The target was a bacterial protein containing a cupin type-2 domain, and the sequence used may cover just one domain of it.

Target sequence: MNFEVMHFSKVEENEVVMEGVKNTFIRWLIIGPNFAMRMFRVKPGGYTPYHSHDWEHEVFILKGKVKIRCGDKEETGEKDYFAYIPPNTKHQFINIGEEEAVFLCIIPDKGVKK

The binder was an antibody Fv, starting from these chains: VH: QVQLQQSDAELVKPGASVKISCKASGYDFTRDYVHWVKQKPEQGLEWIGYIEADDGETKYNEKFKGKATLTADKSSSTAYMQLNSLTSEDSAVYFCKMALVHYWGQGTTLTVSS VL: DIVMTQSQKFMSTSLGNRVSVTCKASQNVRTSVAWFQQKPGQSPKTLIYSASKRHSGVPDRFTGSGSGTDFTLTINNVQSEDLAEYFCQQDYDWPRTFGGGTKLEIK

The two are predicted to dock like this:
Amino acid sequence: MNFEVMHFSKVEENEVVMEGVKNTFIRWLIIGPNFAMRMFRVKPGGYTPYHSHDWEHEVFILKGKVKIRCGDKEETGEKDYFAYIPPNTKHQFINIGEEEAVFLCIIPDKGVKK
Amino acid sequence: QVQLQQSDAELVKPGASVKISCKASGYDFTRDYVHWVKQKPEQGLEWIGYIEADDGETKYNEKFKGKATLTADKSSSTAYMQLNSLTSEDSAVYFCKMALVHYWGQGTTLTVSS
Amino acid sequence: DIVMTQSQKFMSTSLGNRVSVTCKASQNVRTSVAWFQQKPGQSPKTLIYSASKRHSGVPDRFTGSGSGTDFTLTINNVQSEDLAEYFCQQDYDWPRTFGGGTKLEIK
Repeated sequence: MNFEVMHFSKVEENEVVMEGVKNTFIRWLIIGPNFAMRMFRVKPGGYTPYHSHDWEHEVFILKGKVKIRCGDKEETGEKDYFAYIPPNTKHQFINIGEEEAVFLCIIPDKGVKK
Repeated sequence: QVQLQQSDAELVKPGASVKISCKASGYDFTRDYVHWVKQKPEQGLEWIGYIEADDGETKYNEKFKGKATLTADKSSSTAYMQLNSLTSEDSAVYFCKMALVHYWGQGTTLTVSS
Repeated sequence: DIVMTQSQKFMSTSLGNRVSVTCKASQNVRTSVAWFQQKPGQSPKTLIYSASKRHSGVPDRFTGSGSGTDFTLTINNVQSEDLAEYFCQQDYDWPRTFGGGTKLEIK
């Protein structure tokens, strides 16, 4: 990957189509040698899958109100909140607000190859 | 409403085993984690471990590895804790707790007496 | 293991007063602290989670505060039914650990 600076809207958005996902859209903003940065947009009442995997997530919420389940805990976050999701821990992001939720999600490169 | 009903008090001899139950009602048990906690009369609450009701994943306090075994039965919405090789040090009240909804069972008194 | 210390074993107060129960963690636990109330002969009940969030049905006279290592449960306008023991717990790291408890008497 080479040096680049661009507005996120220039990156194609795709619907995440899989079992246990609702109204969730993804932009792969950066796929680097060690990390990938993704932007998620989740419509009201939408959610990401409830699952676990052997890589972590680093998350920063840009917009909306999101309930985050992670292991035996759950918390609500909104603009300017961050979250860490450990590897091998069941998790889910749920838009509990009336507006779209938007958050950045950074994962290690092994999450990209899967 | 959410309720956690534990099995009745037990009086057992040293060296025996006991299995304490914790039945959940009013809540989808498979969406939560069941924690177990020991309380002795002189105070002190000790975390024993948890079981994730959906897939049976467990985590134990190192102090209780080999002493406690956690299982769950999804069809009956019941979590179980088996305590082995009982000694007088195991005499206590044992609680189950649903982690995400923050509800506690009523407690089960175990008396180990020769 | 993270040690949770409640230095006050006993506290005594009068109806209507404000009382503060303190809890200190042996290392930074962010806001991952819960508070429980245990009345004599009963199971614990969750009052506060995430340092300051009240559990459903908990009166607003119970408030939690703090972050890092120093945490406080404050009971405003103390009522006779607040006669209980109060425990803090950290849920930042494994194993989860509890404070030794603080018994509140109402005179």

The site comprised the target's strand residues Arg69, Lys73, Glu74, Glu75 and Gln92, and its loop residues Tyr50, Gly71, Asp72 and Lys90. Binder residues carry H: for the heavy chain or L: for the light, numbered sequentially along each chain; residues without a prefix belong to the target. All structures and outcomes here were computed, and none was measured. Each mutant was built on the best design so far, the incumbent, and compared with it.

The first mutant combined H:Tyr33Asn in CDR-H1 with L:Asp91Ser in CDR-L3. The tyrosine had rested against Gly71 and Asp72, while the aspartate had packed against Lys73, with a salt bridge and a backbone hydrogen bond to it. The prediction was a large loss in affinity. The mutant could not be placed reliably on the target. Losing both a ring and a charge pair may have been too much, but their shares could not be separated.

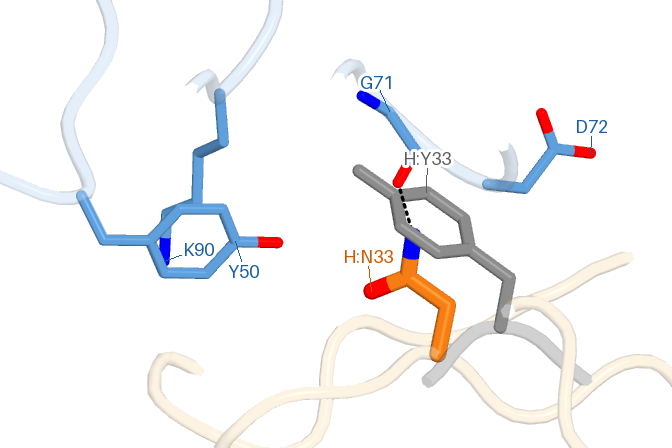
H:Tyr33Asn near Tyr50, Gly71, Asp72 and Lys90, with the old side chain gray, the new one orange and target residues blue. Throughout, dashed lines are the polar contacts of just the one model drawn; the text follows the consensus of the predictions, so the two can differ.

L:Ser50Asn replaced a CDR-L2 serine that hydrogen-bonded to Glu75. In a word, the predicted effect was neutral. Asparagine kept the bond and added some packing against Glu75, suggesting that either small donor would serve. The starting design remained the incumbent.

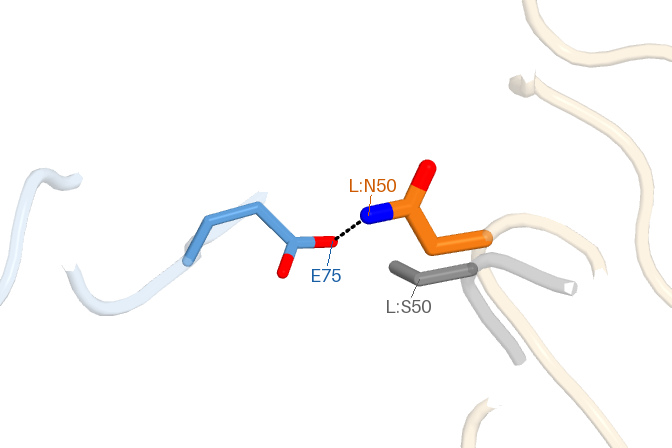
L:Ser50Asn beside Glu75.

H:Tyr33Arg came together with H:Leu100Gly, exchanging the ring over Gly71 and Asp72 and the CDR-H3 leucine that lay along Asp72, Lys73 and Glu74. With both in place, the binder was predicted to underperform the incumbent badly. No trustworthy binding arrangement emerged. The pair had removed much of the nonpolar surface around Asp72, a plausible cause, though neither replacement could be blamed individually.

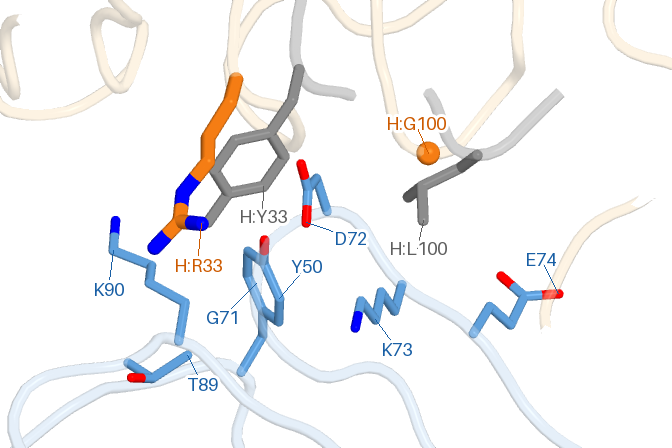
H:Tyr33Arg and H:Leu100Gly amid Tyr50, Gly71, Asp72, Lys73, Glu74 and Lys90.

H:Glu52Leu, in CDR-H2, replaced a glutamate that packed against Lys90 and formed a salt bridge with it. The predicted consequence was strengthened binding, and this mutant became the incumbent. Leucine only grazed Tyr50 and Lys90, so its own contacts did not explain the gain. Perhaps, with H:Asp54 and H:Asp55 already pairing with Lys90, another acid had cost more in repulsion and lost hydration than it returned.

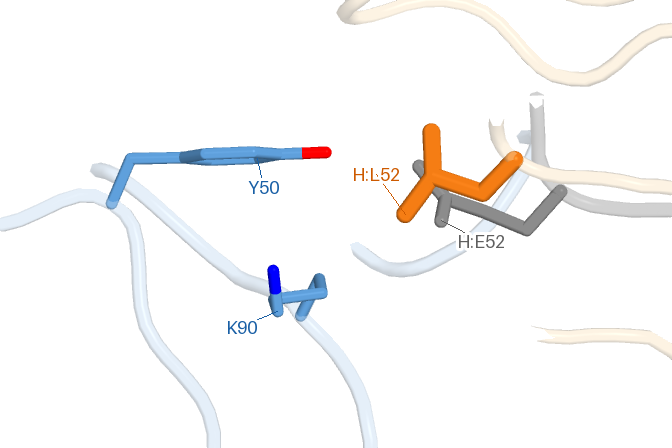
H:Glu52Leu near Tyr50 and Lys90.

The next mutant paired H:Leu100Trp with L:Ser50Thr. In the incumbent, the leucine touched Arg69, Asp72, Lys73 and Glu74, and the serine bonded to Glu75. The pair brought a predicted gain in affinity, and both replacements were carried forward. Tryptophan covered the same residues and added a hydrogen bond to the Gly71 backbone, while threonine kept the Glu75 bond and packed there too. Elsewhere, the H:Arg31 backbone bonded to Tyr50, and L:Arg96 came close to the like-charged Lys73. A broad ring with a hydrogen-bond donor plausibly suited this stretch, but the gain belonged to the pair.

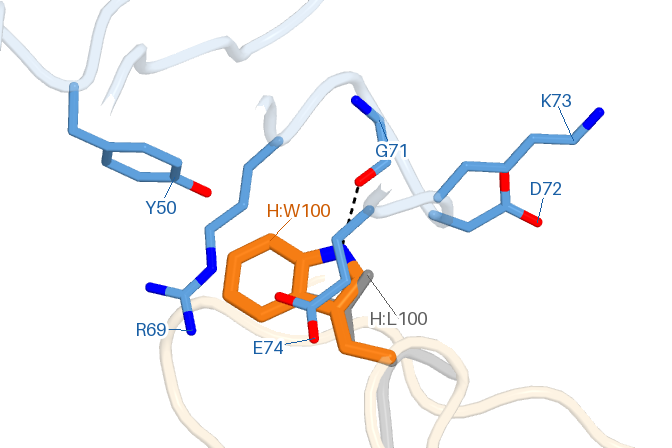
H:Leu100Trp with Tyr50, Arg69, Gly71, Asp72, Lys73 and Glu74.

L:Ser32Arg replaced a CDR-L1 serine that hydrogen-bonded to Lys73. The one-word prediction was worse. Arginine formed a salt bridge with Glu75, but it also pressed its positive charge against Lys73, and L:Asp91 lost its packing and salt bridge with that lysine. The new charge pair apparently came at the expense of a more useful one.

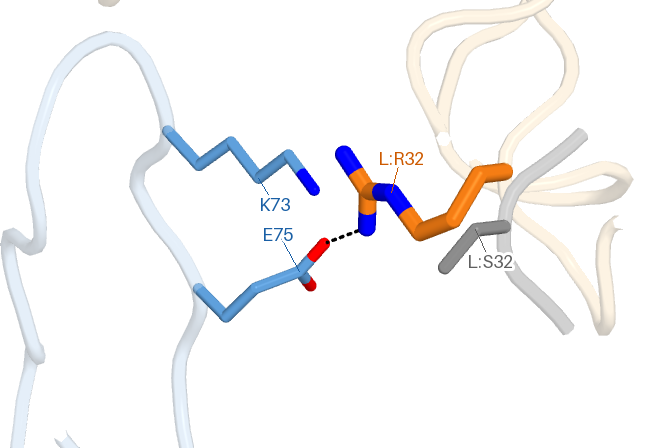
L:Ser32Arg with Lys73 and Glu75.

L:Arg96Gly removed a CDR-L3 side chain that formed a salt bridge with Asp72 while sitting near Lys73. With glycine in place, the binder was expected to underperform the incumbent. Glycine made no lasting contact, and the bond from L:Ser32 to Lys73 disappeared too. Pairing with Asp72 seemed to be worth more than any repulsion from the lysine, although added loop flexibility might also have mattered.

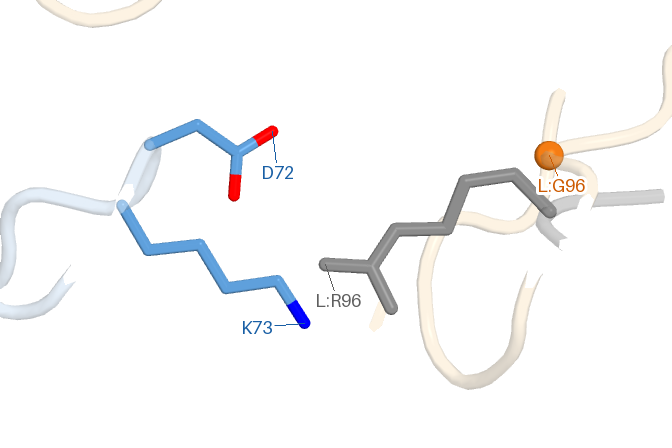
L:Arg96Gly near Asp72 and Lys73.

H:Trp100Arg exchanged the ring that spanned Arg69, Asp72, Lys73 and Glu74 and bonded to the Gly71 backbone. The modelled consequence was greatly weakened binding. Arginine retained those contacts and even hydrogen-bonded to Tyr50, but it brought positive charge close to Arg69. H:Arg31 also ended up near Arg69 and lost its hold on Tyr50. Crowded positive charges and the missing ring probably outweighed everything retained.

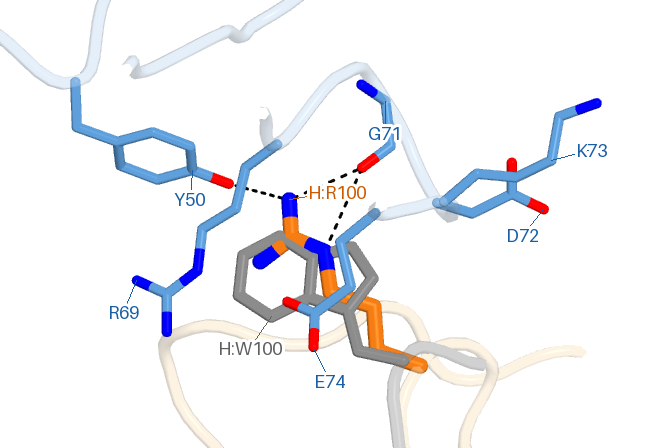
H:Trp100Arg with Tyr50, Arg69, Gly71, Asp72, Lys73 and Glu74.

L:Tyr49Gln altered a framework tyrosine that only brushed Glu75. The calculation indicated essentially no change in affinity, and the incumbent stayed. Glutamine made glancing contact with Glu74 and Glu75, as befitted a position at the rim of the interface.

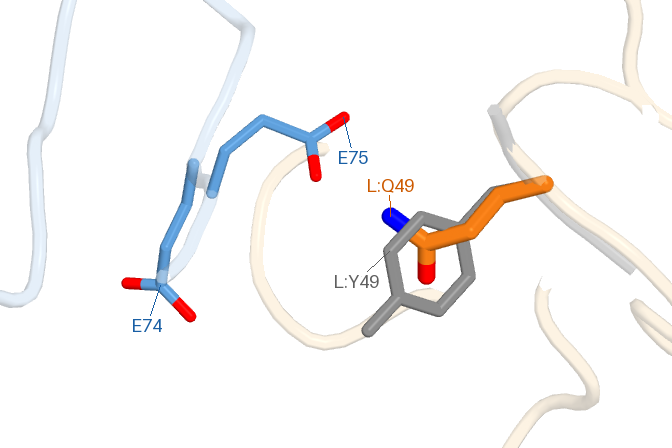
L:Tyr49Gln near Glu74 and Glu75.

H:Arg31Phe was combined with H:Trp100Leu. The CDR-H1 arginine had packed against Tyr50 and bonded to it through its backbone, while the tryptophan had reached from Arg69 to Glu74. Summed up in a word, predicted binding was worse. Phenylalanine still leaned on Tyr50, without the hydrogen bond. Leucine touched Asp72, Lys73 and Glu74 but lost Arg69 and the Gly71 bond. This fitted a useful role for tryptophan, though the phenylalanine could have contributed to the loss.

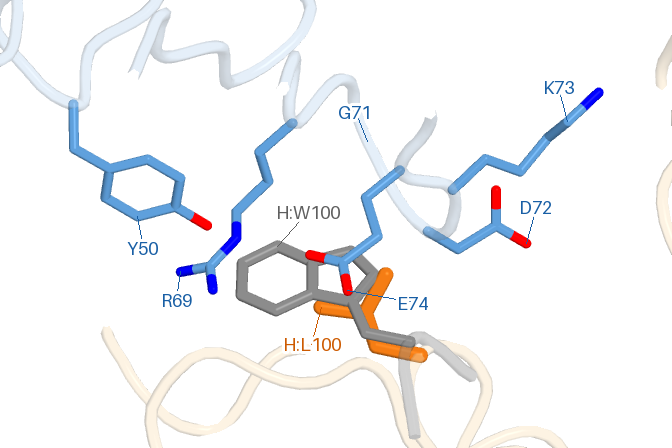
H:Trp100Leu with Tyr50, Arg69, Gly71, Asp72, Lys73 and Glu74.

L:Tyr49Phe took the hydroxyl off the framework tyrosine at the edge of Glu75. With this replacement, the binder was predicted to roughly match the incumbent, which was retained. Phenylalanine had no persistent contact with the target. Together with the glutamine result, this suggested that neither hydroxyl nor ring contributed much here.

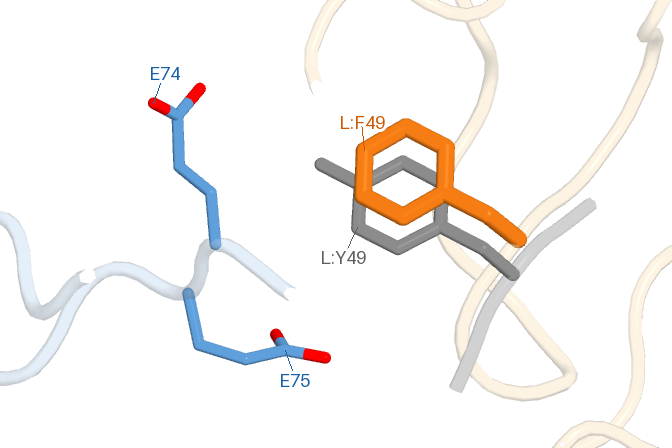
L:Tyr49Phe near Glu74 and Glu75.

H:Trp100Tyr put a different aromatic in place of the tryptophan that covered Arg69 and Asp72 through Glu74 and bonded to Gly71. The expected consequence was weakened binding. Tyrosine kept these contacts, packed on Gly71 and hydrogen-bonded to Tyr50. H:Leu52 gained packing on Lys90, while H:Arg31 lost its backbone bond to Tyr50. The contacts alone did not account for the decline. Since both arginine and tyrosine preserved the Gly71 bond, tryptophan's advantage more likely lay in its size and shape.

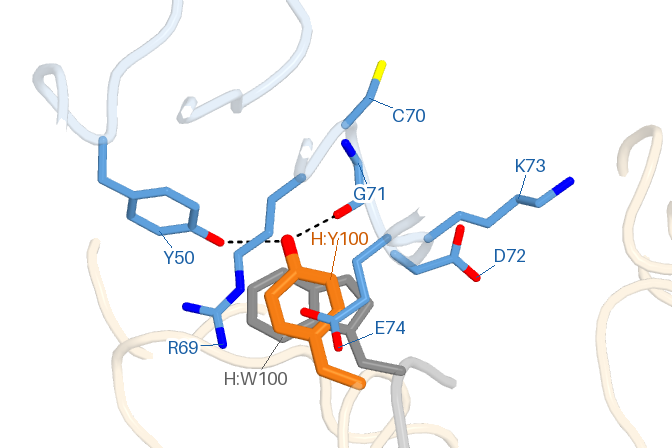
H:Trp100Tyr with Tyr50, Arg69, Gly71, Asp72, Lys73 and Glu74.

H:Leu52Gln replaced the leucine that skimmed Tyr50 and Lys90. The prediction was a gain in affinity, making this the new incumbent. Glutamine hydrogen-bonded to both residues and packed against Lys90. H:Glu57 took over from H:Asp54 in a salt bridge with that lysine, and H:Arg31 gave up its backbone bond to Tyr50. An amide apparently offered what neither earlier occupant could: glutamate's reach and polarity with leucine's lack of charge.

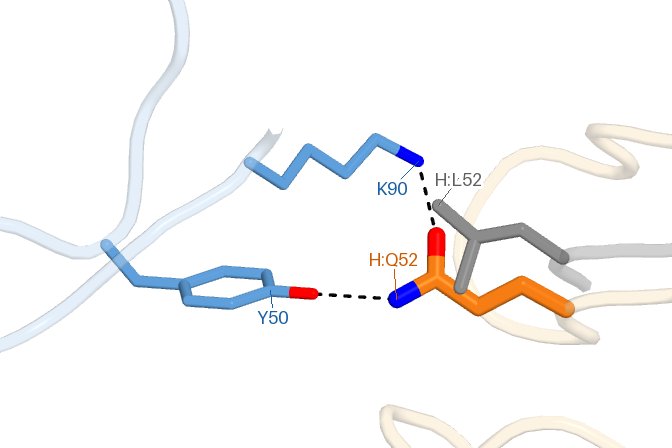
H:Leu52Gln with Tyr50 and Lys90.

H:Tyr33Leu exchanged the ring lying against Gly71 and Asp72 for a branched aliphatic side chain. The predicted verdict, in a word, was worse. Leucine touched the same residues, and H:Trp100 picked up packing on Tyr50, so no missing contact explained the result. Glycine leaves its backbone exposed, and a flat ring may have covered that surface more closely.

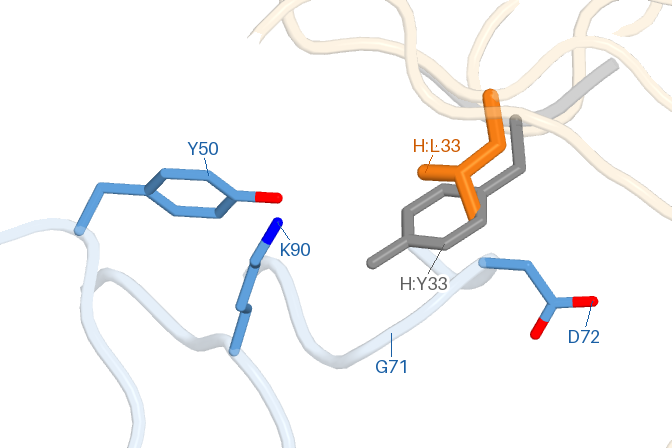
H:Tyr33Leu near Tyr50, Gly71, Asp72 and Lys90.

L:Tyr92Phe changed a CDR-L3 tyrosine that had only slight contact with Lys73. With phenylalanine there, the modelled binder appeared about level with the incumbent and did not displace it. The new ring made no consistent contact, suggesting that the hydroxyl's light touch had been dispensable.

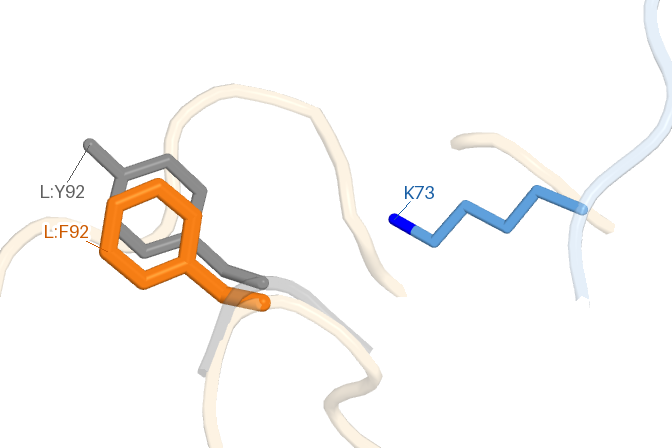
L:Tyr92Phe near Lys73.

H:Tyr33Val put a short, branched side chain where the tyrosine met Gly71 and Asp72. The computed consequence was severely weakened binding. Valine reached Asp72 but not Gly71, and the surroundings shifted. H:Gln52 lost its bond to Lys90, H:Asp54 replaced H:Glu57 as a partner for that lysine, and H:Arg31 left Tyr50 for the like-charged Arg69, while H:Trp100 packed on Tyr50. The decline from tyrosine through leucine to valine suggested that bulk here both covered Gly71 and held neighboring contacts in register.

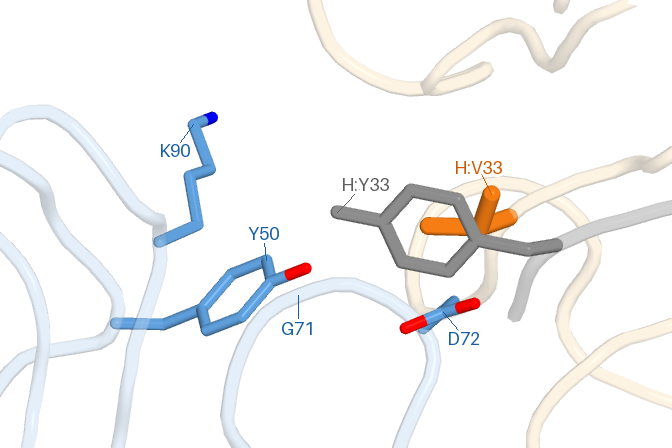
H:Tyr33Val near Tyr50, Gly71, Asp72 and Lys90.

L:Asp91Asn neutralized the aspartate that held Lys73 through packing, a backbone hydrogen bond and a salt bridge. The model indicated a loss in affinity. Asparagine preserved the packing and backbone bond, but offered an ordinary hydrogen bond in place of the salt bridge. Because the side chains are so similar in shape, the negative charge itself was probably what mattered.

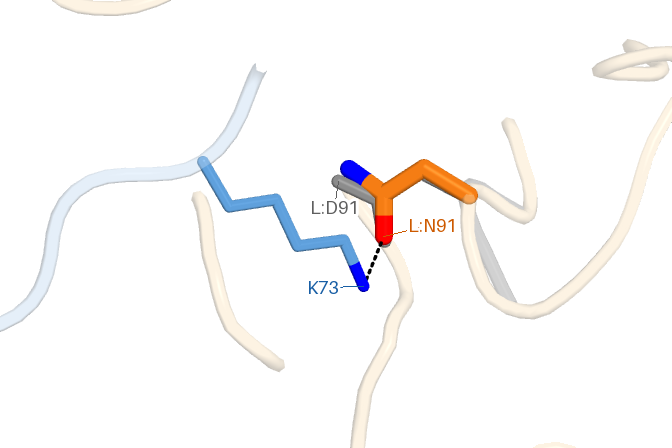
L:Asp91Asn beside Lys73.

H:Glu57Tyr was introduced with H:Ala99Tyr, replacing a CDR-H2 salt-bridge partner of Lys90 and a small CDR-H3 residue tucked against Asp72. In brief, predicted binding was far worse. The complex could not be modelled with confidence. A tyrosine may not have fitted in the alanine's space, and the acid facing Lys90 was gone as well, so the cause remained unresolved.

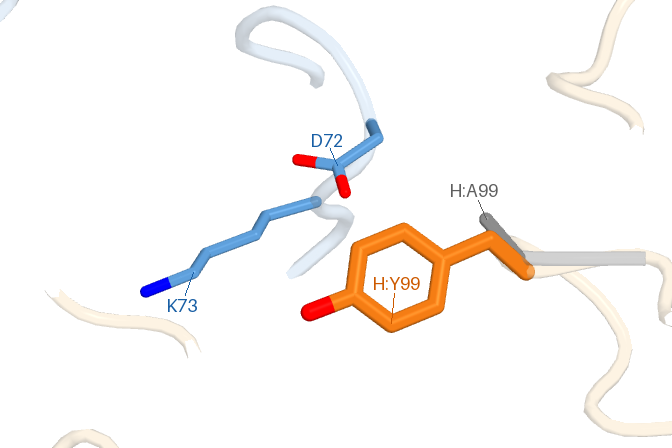
H:Ala99Tyr near Asp72 and Lys73, with the mutant laid onto the earlier design's pose.

The best design overall carried H:Glu52Gln, reached by way of leucine, together with H:Leu100Trp and L:Ser50Thr. It was predicted to bind far better than the starting antibody, with a confidently modelled interface.

Final sequences: VH: QVQLQQSDAELVKPGASVKISCKASGYDFTRDYVHWVKQKPEQGLEWIGYIQADDGETKYNEKFKGKATLTADKSSSTAYMQLNSLTSEDSAVYFCKMAWVHYWGQGTTLTVSS VL: DIVMTQSQKFMSTSLGNRVSVTCKASQNVRTSVAWFQQKPGQSPKTLIYTASKRHSGVPDRFTGSGSGTDFTLTINNVQSEDLAEYFCQQDYDWPRTFGGGTKLEIK

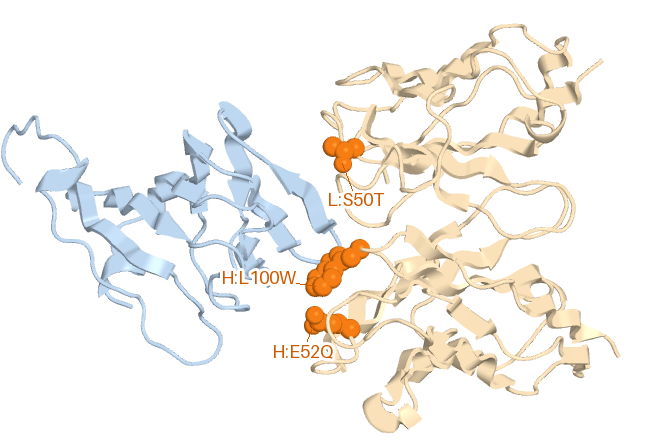
The whole final complex, with the target pale blue, the binder pale orange and side chains that differ from the start as orange spheres.

For this target, the predictions favored enclosing Gly71 and Asp72 with large aromatics: tyrosine at H:33 and tryptophan at H:100, the latter extending to Arg69, Lys73 and Glu74. They also favored complementary charges, with L:Arg96 facing Asp72 and L:Asp91 facing Lys73, supported by a small hydrogen-bonding residue at L:32. H:His35, H:Ala99 and L:Trp94 completed the surroundings of Asp72, though none was tested alone.

At Tyr50 and Lys90, the preferred arrangement was a neutral, polar glutamine at H:52, with H:Arg31 packing on the tyrosine and H:Asp55 and H:Glu57 pairing with the lysine. Glu75 took a salt bridge from L:Lys53 and accepted various small donors at L:50, while the peripheral L:49 and L:92 tolerated the replacements tried. The predictions argued against shrinking either key aromatic, removing the charges at L:91 or L:96, keeping an acid at H:52, or adding positive charge beside Arg69 or Lys73, even when it brought a new contact.